A nanobody against a Microviridae nonstructural protein

An arginine on a loop supplies the only clearly positive side chain at this site on a nonstructural protein from Microviridae sp. The site also includes a hydrophobic patch, built largely from helix and strand residues, and a polar loop carrying an aspartate, a glutamine and a serine. The binder is a 126-residue nanobody. Every structure and outcome here is a computed prediction, untested by experiment.

The target sequence is: MVLNAYSIYDVKAANYRTPFFCSTNGMATRMFSDLAADQQSIVFKHPDDFKLYFIGTFDDYSGELDRVNVPEFLATASDFMAKA

The starting nanobody is: EVQLLESGGGLVQAGDSLRLSCAASGRTFIIYAMGWFRQAPGKEREFVAAIETSSGTTYYADSVKGRFTISRDNAKNTVYLQMNSLKPEDTAIYYCAAEHLLLAGDPLDQSNYMYWGQGTQVTVSS

The two are predicted to dock like this:
Amino acid sequence: MVLNAYSIYDVKAANYRTPFFCSTNGMATRMFSDLAADQQSIVFKHPDDFKLYFIGTFDDYSGELDRVNVPEFLATASDFMAKA
Amino acid sequence: EVQLLESGGGLVQAGDSLRLSCAASGRTFIIYAMGWFRQAPGKEREFVAAIETSSGTTYYADSVKGRFTISRDNAKNTVYLQMNSLKPEDTAIYYCAAEHLLLAGDPLDQSNYMYWGQGTQVTVSS
Repeated sequence: MVLNAYSIYDVKAANYRTPFFCSTNGMATRMFSDLAADQQSIVFKHPDDFKLYFIGTFDDYSGELDRVNVPEFLATASDFMAKA
Repeated sequence: EVQLLESGGGLVQAGDSLRLSCAASGRTFIIYAMGWFRQAPGKEREFVAAIETSSGTTYYADSVKGRFTISRDNAKNTVYLQMNSLKPEDTAIYYCAAEHLLLAGDPLDQSNYMYWGQGTQVTVSS
């Protein structure tokens, strides 16, 4: 099965966090939204500083890892919090 | 949410051993790694050891390498720190910490740990 690889960019640390894998962008976005809603989370406290990127794919059958040339922006954590 | 509960601290003599436990509860499936940090009076909190839940990869501070061993019981969501050949300079409050899967980074950097226990005192008398 081909899994999508994602990472959260921390603007203040100027780095990408350890990658995680999901089957779809929707699932990755939901996990990120849940993290942004968790009051224990630094993402909840500083939602403008954390950005979700798609960075490639991983095939769990073959072990092949394919990266994109440039991380693809999906969302900023504040996108899930600034509702009316 | 994840809660961490440390146990096993106490007063021992130099050269003795202690085993610390940290039990995780709640949404434990999001834990990427668990680790131990310690803080002596008047000192900054420092990294001791960590273990990644899936890979089992372990990390140790140079000051404890060869004396301390971190291990994990996946079925119980519990990590252990076996502390052998204890020295007075090992005296500190020992904190259990956990990295969230989405926020994981350098296991030596305490700022990457989202969840923290209340701490357990270890005192090593000479």

Numbering runs sequentially along each chain and follows no antibody scheme. At the start, the binder's CDR3 loop makes most of the contacts. Its residues His100 to Leu103 lie against the hydrophobic patch, the backbones of Leu103 and Ala104 hydrogen-bond to the target's Arg17 and Thr18 respectively, and Met114 and Tyr115 meet the polar loop. Each trial edits the parent sequence, meaning the best nanobody so far, and is compared with it.

What happens with leucine in place of Thr53, a CDR2 residue that has no lasting contact with the target? The edit is predicted to be neutral, and the parent sequence stays. Leucine makes no steady contact either, so its extra hydrophobic surface probably has nothing on the target to cover.

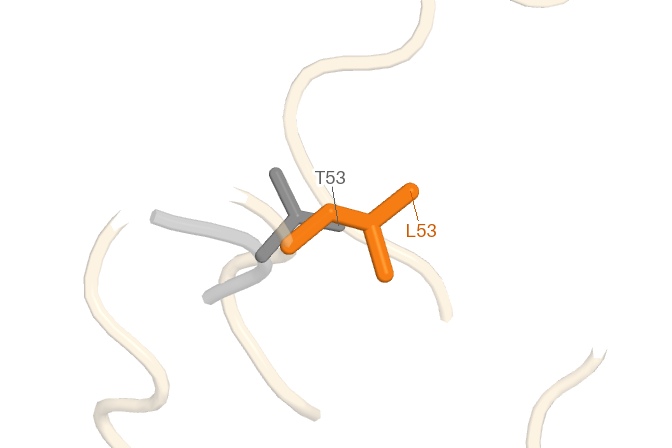
Leucine in place of the binder's Thr53, with no target residue near enough to draw; close-ups show the old side chain in gray, the new in orange and target residues in blue. In every panel, a dashed line is a polar contact in that particular model; the discussion ignores those that don't recur across predictions.

How does the binder fare with valine in place of Tyr115, the CDR3 residue resting against the target's Gln40? Predicted affinity is lower, and tyrosine stays. The short, branched valine only grazes Gln40. That lost contact may not be the cause, since the edit could also alter how the end of CDR3 sits.

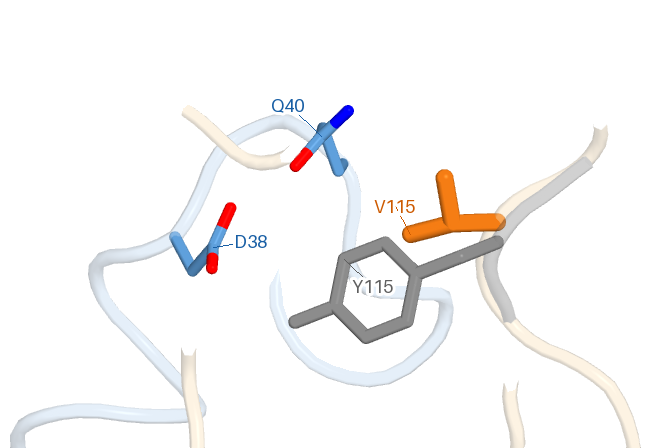
Valine in place of the binder's Tyr115, beside the target's Asp38 and Gln40.

What follows from glutamine in place of Tyr32, whose ring in CDR1 lies against the target's Thr18? This edit is predicted to be deleterious and is dropped. No reliable bound arrangement emerges, so there are no new contacts to read. A flexible amide may be a poor substitute for a ring that can support the neighboring loops as well as touch the target.

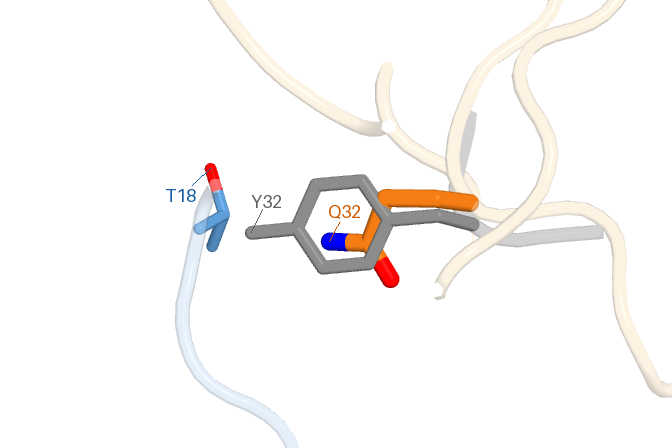
Glutamine in place of the binder's Tyr32, beside the target's Thr18.

What is the effect of lysine in place of Leu102, the CDR3 residue nestled among the target's Ile8, Phe20, Met31, Phe32 and Leu35? Predicted affinity is far lower, and leucine stays. The complex can no longer be modelled with confidence. The likely reason is that these nonpolar side chains offer nothing to compensate a charged amine for the water it would lose on burial.

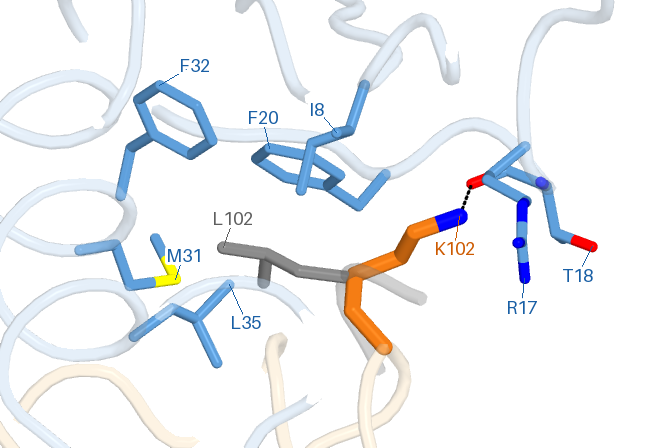
Lysine in place of the binder's Leu102, with target residues including Ile8, Phe20, Met31, Phe32 and Leu35.

What comes of three CDR3 edits together, leucine in place of Gly105, aspartate in place of Ser111 and isoleucine in place of Met114? Gly105 brushes the target's Thr18, Ser111 has no regular partner, and Met114 lies across the target's Leu35, Asp38, Gln40 and Ser41. The combination is predicted to be beneficial, and all three edits enter the parent sequence.

Leu105 now rests against the target's Arg17, Ile114 meets Ser41 and Ile42, and Asp111 has no steady contact. Elsewhere, the binder's Tyr115 gains contact with Asp38, while its Tyr32 leaves Thr18 and its Leu101 leaves Phe20. Covering the nonpolar part of Arg17 could help, but the trial cannot assign credit to any one edit.

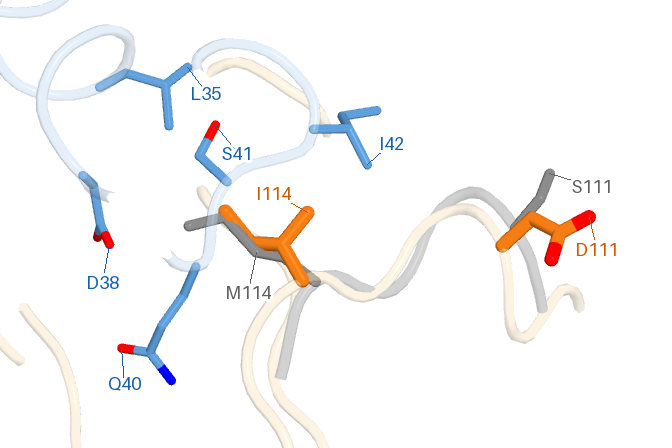
Isoleucine in place of the binder's Met114 and aspartate in place of Ser111, near the target's Leu35, Asp38, Gln40, Ser41 and Ile42.

How does isoleucine in place of Leu105 compare, where leucine leans on the target's Arg17? Predicted affinity is lower, so leucine is kept. Isoleucine also lies against Arg17, and the contacts do not explain the difference. It branches closer to the backbone than leucine does, which may suit this bend of CDR3 less well.

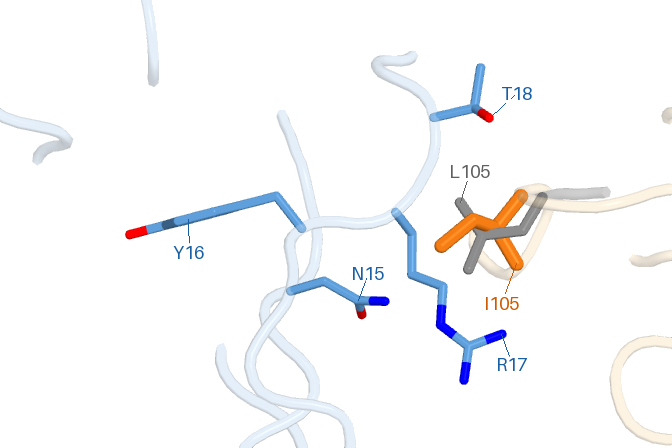
Isoleucine in place of the binder's Leu105, near the target's Asn15, Tyr16, Arg17 and Thr18.

What about lysine in place of Arg27, isoleucine in place of Leu102 and glutamine in place of Ile114? In the parent sequence, Arg27 of CDR1 forms a salt bridge with the target's Asp34, Leu102 sits in the hydrophobic patch, and Ile114 touches the target's Ser41 and Ile42. The set is predicted to be strongly deleterious and is discarded. It yields no dependable model of the complex. A changed shape at the closely surrounded position 102 is a plausible cause, but the other edits could contribute.

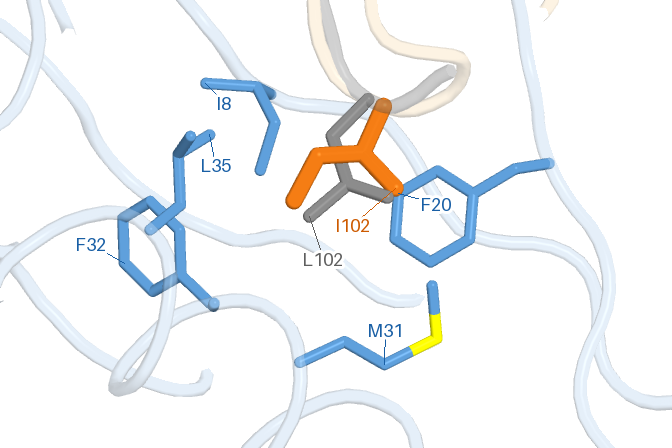
Isoleucine in place of the binder's Leu102, among the target's Ile8, Phe20, Met31, Phe32 and Leu35.

What does lysine in place of Tyr115 do, now that the tyrosine hydrogen-bonds to the target's Asp38 and lies against both Asp38 and Gln40? Predicted affinity is much lower, and the parent sequence stands. The binder's placement becomes too uncertain to show new contacts. A nearby aspartate evidently does not guarantee a useful salt bridge, and a long, flexible, charged side chain may unsettle this end of CDR3.

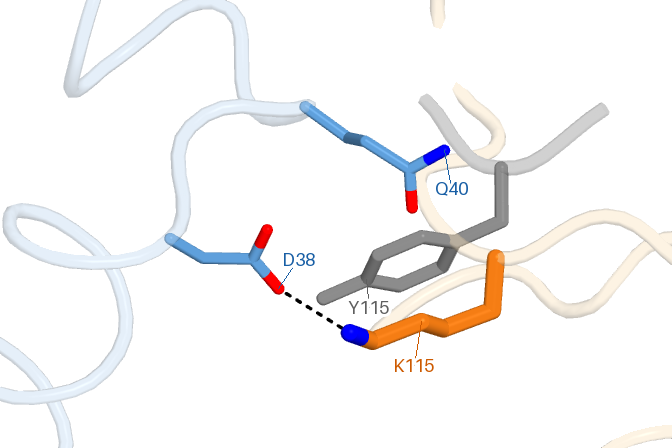
Lysine in place of the binder's Tyr115, beside the target's Asp38 and Gln40.

How does the interface respond to phenylalanine in place of Leu105, the residue lying on the target's Arg17? The edit is predicted to be neutral and is not adopted. The ring keeps the Arg17 contact and reaches the target's Asn15, while the binder's Leu101 returns to Phe20. There seems to be room here for a larger side chain that, like leucine, branches away from the backbone, though the added contacts bring no clear gain.

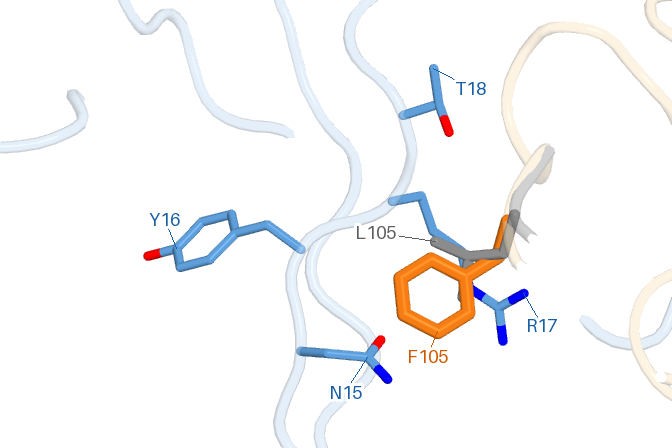
Phenylalanine in place of the binder's Leu105, near the target's Asn15, Tyr16, Arg17 and Thr18.

What results from arginine in place of Ser54, a CDR2 residue with no consistent target contact? Predicted affinity is higher, and Arg54 joins the parent sequence. The arginine has no steady partner on the target either, although the binder's Leu101 regains the target's Phe20. That contact also returned in the neutral phenylalanine trial, so it hardly explains the gain. An indirect effect on loop shape or overall charge is possible.

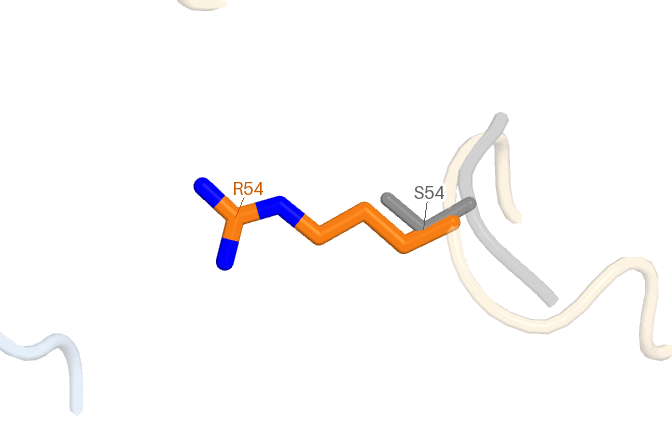
Arginine in place of the binder's Ser54, with no target residue near enough to draw.

What happens with lysine in place of Arg27 alone, at the salt bridge to the target's Asp34? Predicted affinity is about the same, and arginine stays. Lysine keeps the positive charge but scarcely reaches Asp34, suggesting that the direct bridge adds little. It also suggests that the earlier triple edit suffered from its changes at 102 or 114, although the parent sequence has changed since then.

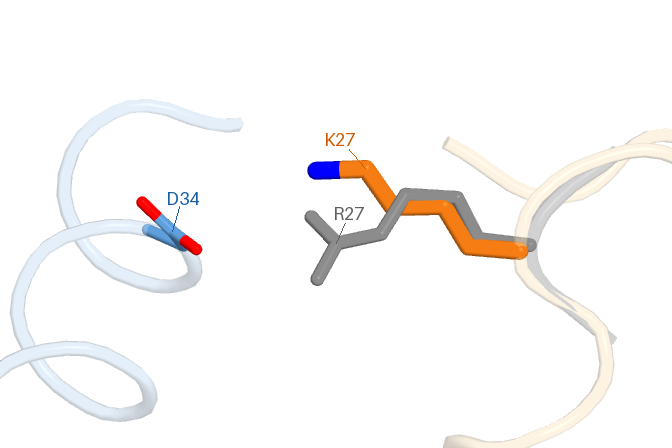
Lysine in place of the binder's Arg27, beside the target's Asp34.

What is the effect of proline in place of Tyr115, which hydrogen-bonds to the target's Asp38 and rests on Asp38 and Gln40? The edit is predicted to be beneficial, and Pro115 is carried forward. Proline has no steady target contact, but other binder residues shift. Tyr32 returns to Thr18, Asp111 meets Ile42 and Ile114 reaches Asp38, while Leu103 loses the target's Val43 and Phe50.

The tyrosine's contacts are therefore dispensable in the model. Proline restricts the backbone and may hold the end of CDR3 in a useful shape, which neither valine nor lysine would enforce.

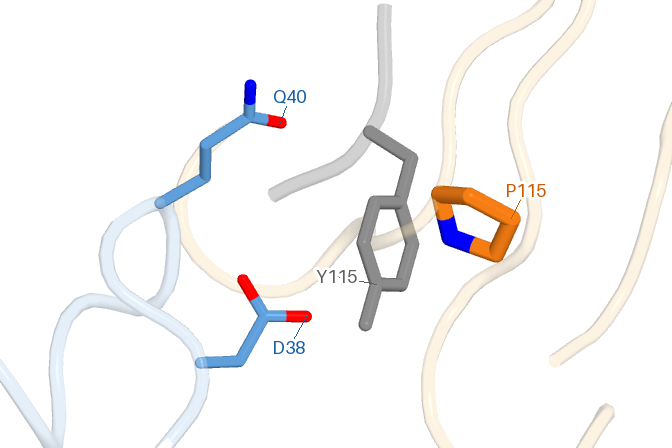
Proline in place of the binder's Tyr115, near the target's Asp38 and Gln40.

What does serine in place of Asp111 do, restoring the starting residue where aspartate now touches the target's Ile42? It is predicted to be neutral, and aspartate remains. Serine makes only glancing contact with Ile42. Neither that contact nor the negative charge seems important, which points tentatively to positions 105 or 114 as the source of the earlier combined gain.

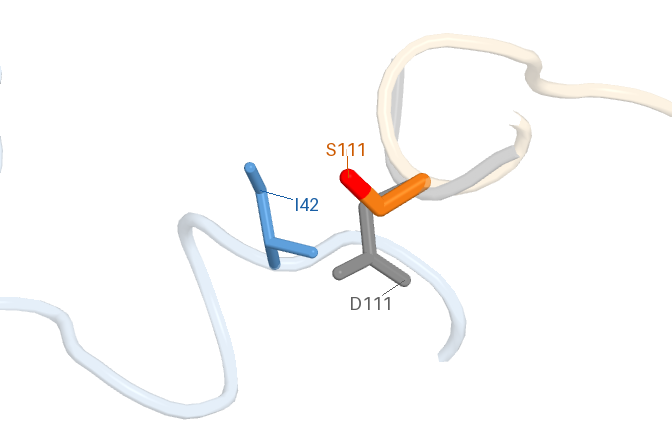
Serine in place of the binder's Asp111, beside the target's Ile42.

What follows from leucine in place of Phe29, threonine in place of His100 and arginine in place of Leu105? Phe29 in CDR1 lies on the target's Met31, His100 on its Leu35 and Leu105 on its Arg17. Predicted affinity is far lower, and none of the edits is kept. No trustworthy bound structure is obtained. The set removes rings from the rim of the hydrophobic patch and puts a positive charge beside Arg17. Either could hurt, and their effects cannot be separated.

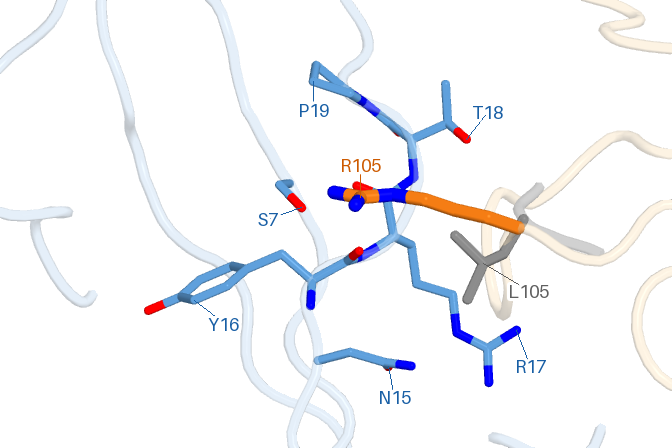
Arginine in place of the binder's Leu105, laid onto the parent's pose, near target residues including Asn15, Tyr16, Arg17 and Thr18.

How does the binder fare with glutamate in place of Asn112, the CDR3 residue hydrogen-bonded to the target's Arg17? The edit is predicted to be neutral, so asparagine stays. Glutamate forms a salt bridge with Arg17. The stronger attraction may be offset by the cost of stripping water from the charges and ordering a longer side chain.

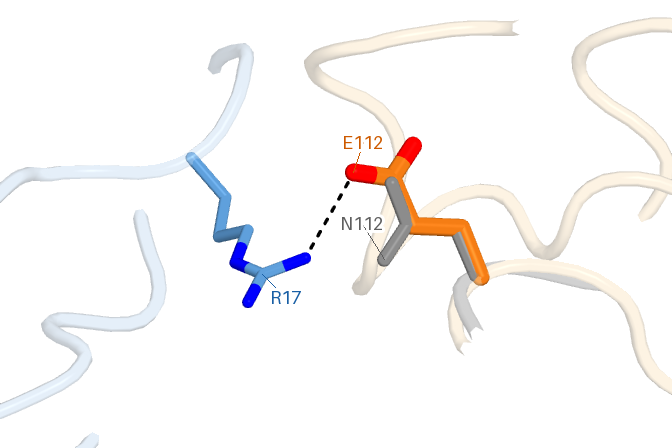
Glutamate in place of the binder's Asn112, beside the target's Arg17.

What comes of isoleucine in place of Leu102, proline in place of Leu103 and tyrosine in place of Asp111? Leu102 occupies the hydrophobic patch, Leu103 touches the target's Leu35 and Ile42 while its backbone hydrogen-bonds to Arg17, and Asp111 touches Ile42. Together the edits are predicted to be severely deleterious, and the parent sequence is unchanged.

The model gives no credible position for the binder. Proline could distort the backbone that meets Arg17, and tyrosine could crowd Ile42. Both sets containing Ile102 show a large predicted loss, which makes it a suspect, but it has not been tried alone.

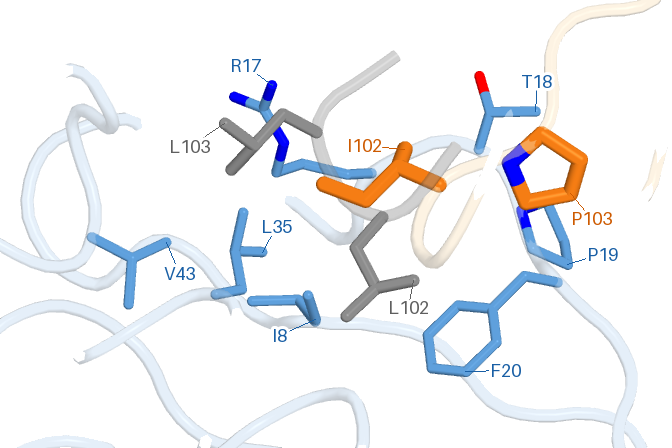
Isoleucine in place of the binder's Leu102 and proline in place of Leu103, near target residues including Ile8, Arg17, Phe20, Leu35 and Val43.

What about threonine in place of Ile114, which now lies against the target's Asp38, Gln40 and Ser41? Predicted affinity is higher, and Thr114 enters the parent sequence. Threonine keeps those contacts and adds a hydrogen bond to Asp38. It retains isoleucine's compact branching while offering a hydroxyl, which probably suits this polar loop better than hydrocarbon alone.

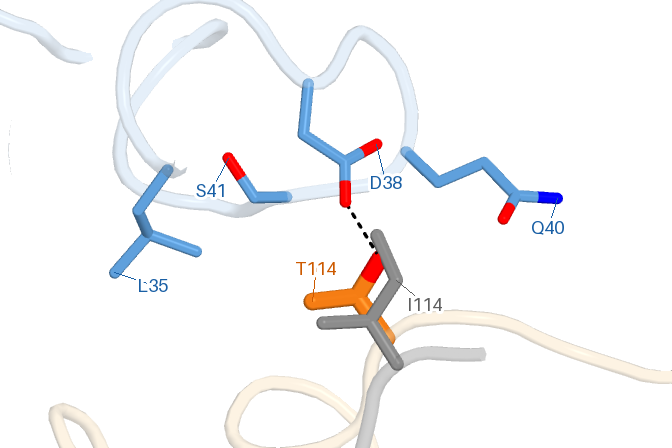
Threonine in place of the binder's Ile114, near the target's Leu35, Asp38, Gln40 and Ser41.

What is the effect of glutamine in place of Leu101, the CDR3 residue resting on the target's Phe20? The edit is predicted to be deleterious, and leucine stays. Glutamine leaves Phe20 and only skims the target's Thr18 and Met31. A polar amide is probably a poorer cover for the aromatic ring.

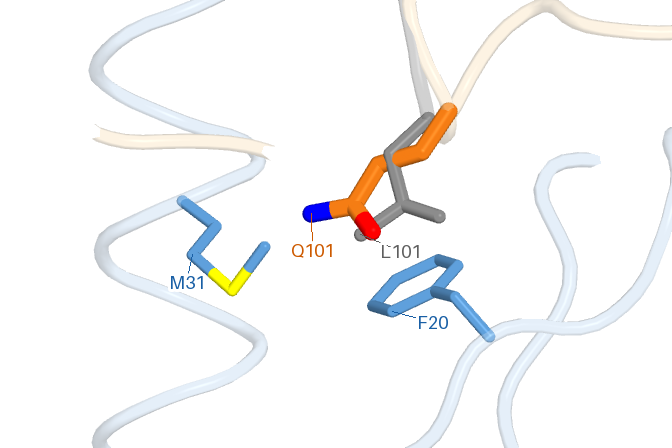
Glutamine in place of the binder's Leu101, near the target's Phe20 and Met31.

The best design overall carries Arg54, Leu105, Asp111, Thr114 and Pro115. Its predicted affinity is far higher than that of the starting nanobody, and its interface is modelled with confidence.

Its sequence is: EVQLLESGGGLVQAGDSLRLSCAASGRTFIIYAMGWFRQAPGKEREFVAAIETRSGTTYYADSVKGRFTISRDNAKNTVYLQMNSLKPEDTAIYYCAAEHLLLALDPLDQDNYTPWGQGTQVTVSS

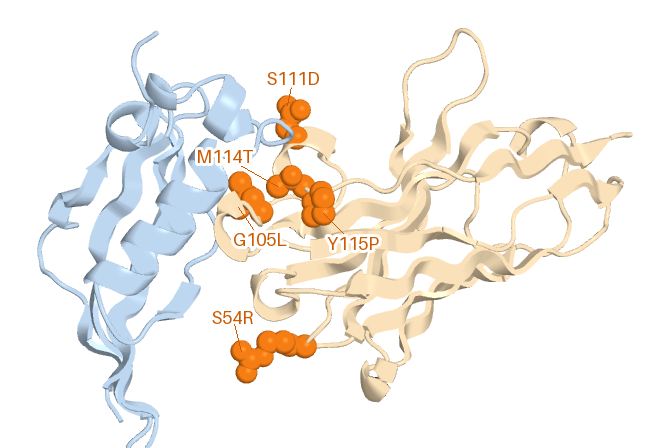
The final complex, with the target in pale blue, the binder in pale orange and the side chains that differ from the start as orange spheres.

The predictions favor a hydrophobic CDR3 core, with the binder's Leu102 among the target's Ile8, Phe20, Met31, Phe32 and Leu35, Leu101 on Phe20, and Leu103 on Leu35 and Ile42. The backbone at 103 and 104 hydrogen-bonds to the target's Arg17 and Thr18. Tyrosine is preferred to glutamine at binder position 32, while Phe29 and His100 line the rim, their individual value untested.

Beside the target's Arg17, the predictions favor leucine or phenylalanine at binder position 105 and accept asparagine or glutamate at 112. At the polar loop they favor a small hydrogen-bonding threonine at 114, followed by proline. Arg54 is favored for reasons the contacts leave open, and positions 27, 53 and 111 tolerate the single edits tried. They argue against charge at 102, a polar amide at 101, isoleucine at 105, and valine or lysine at 115, and they call for caution in reshaping the leucines at 102 and 103.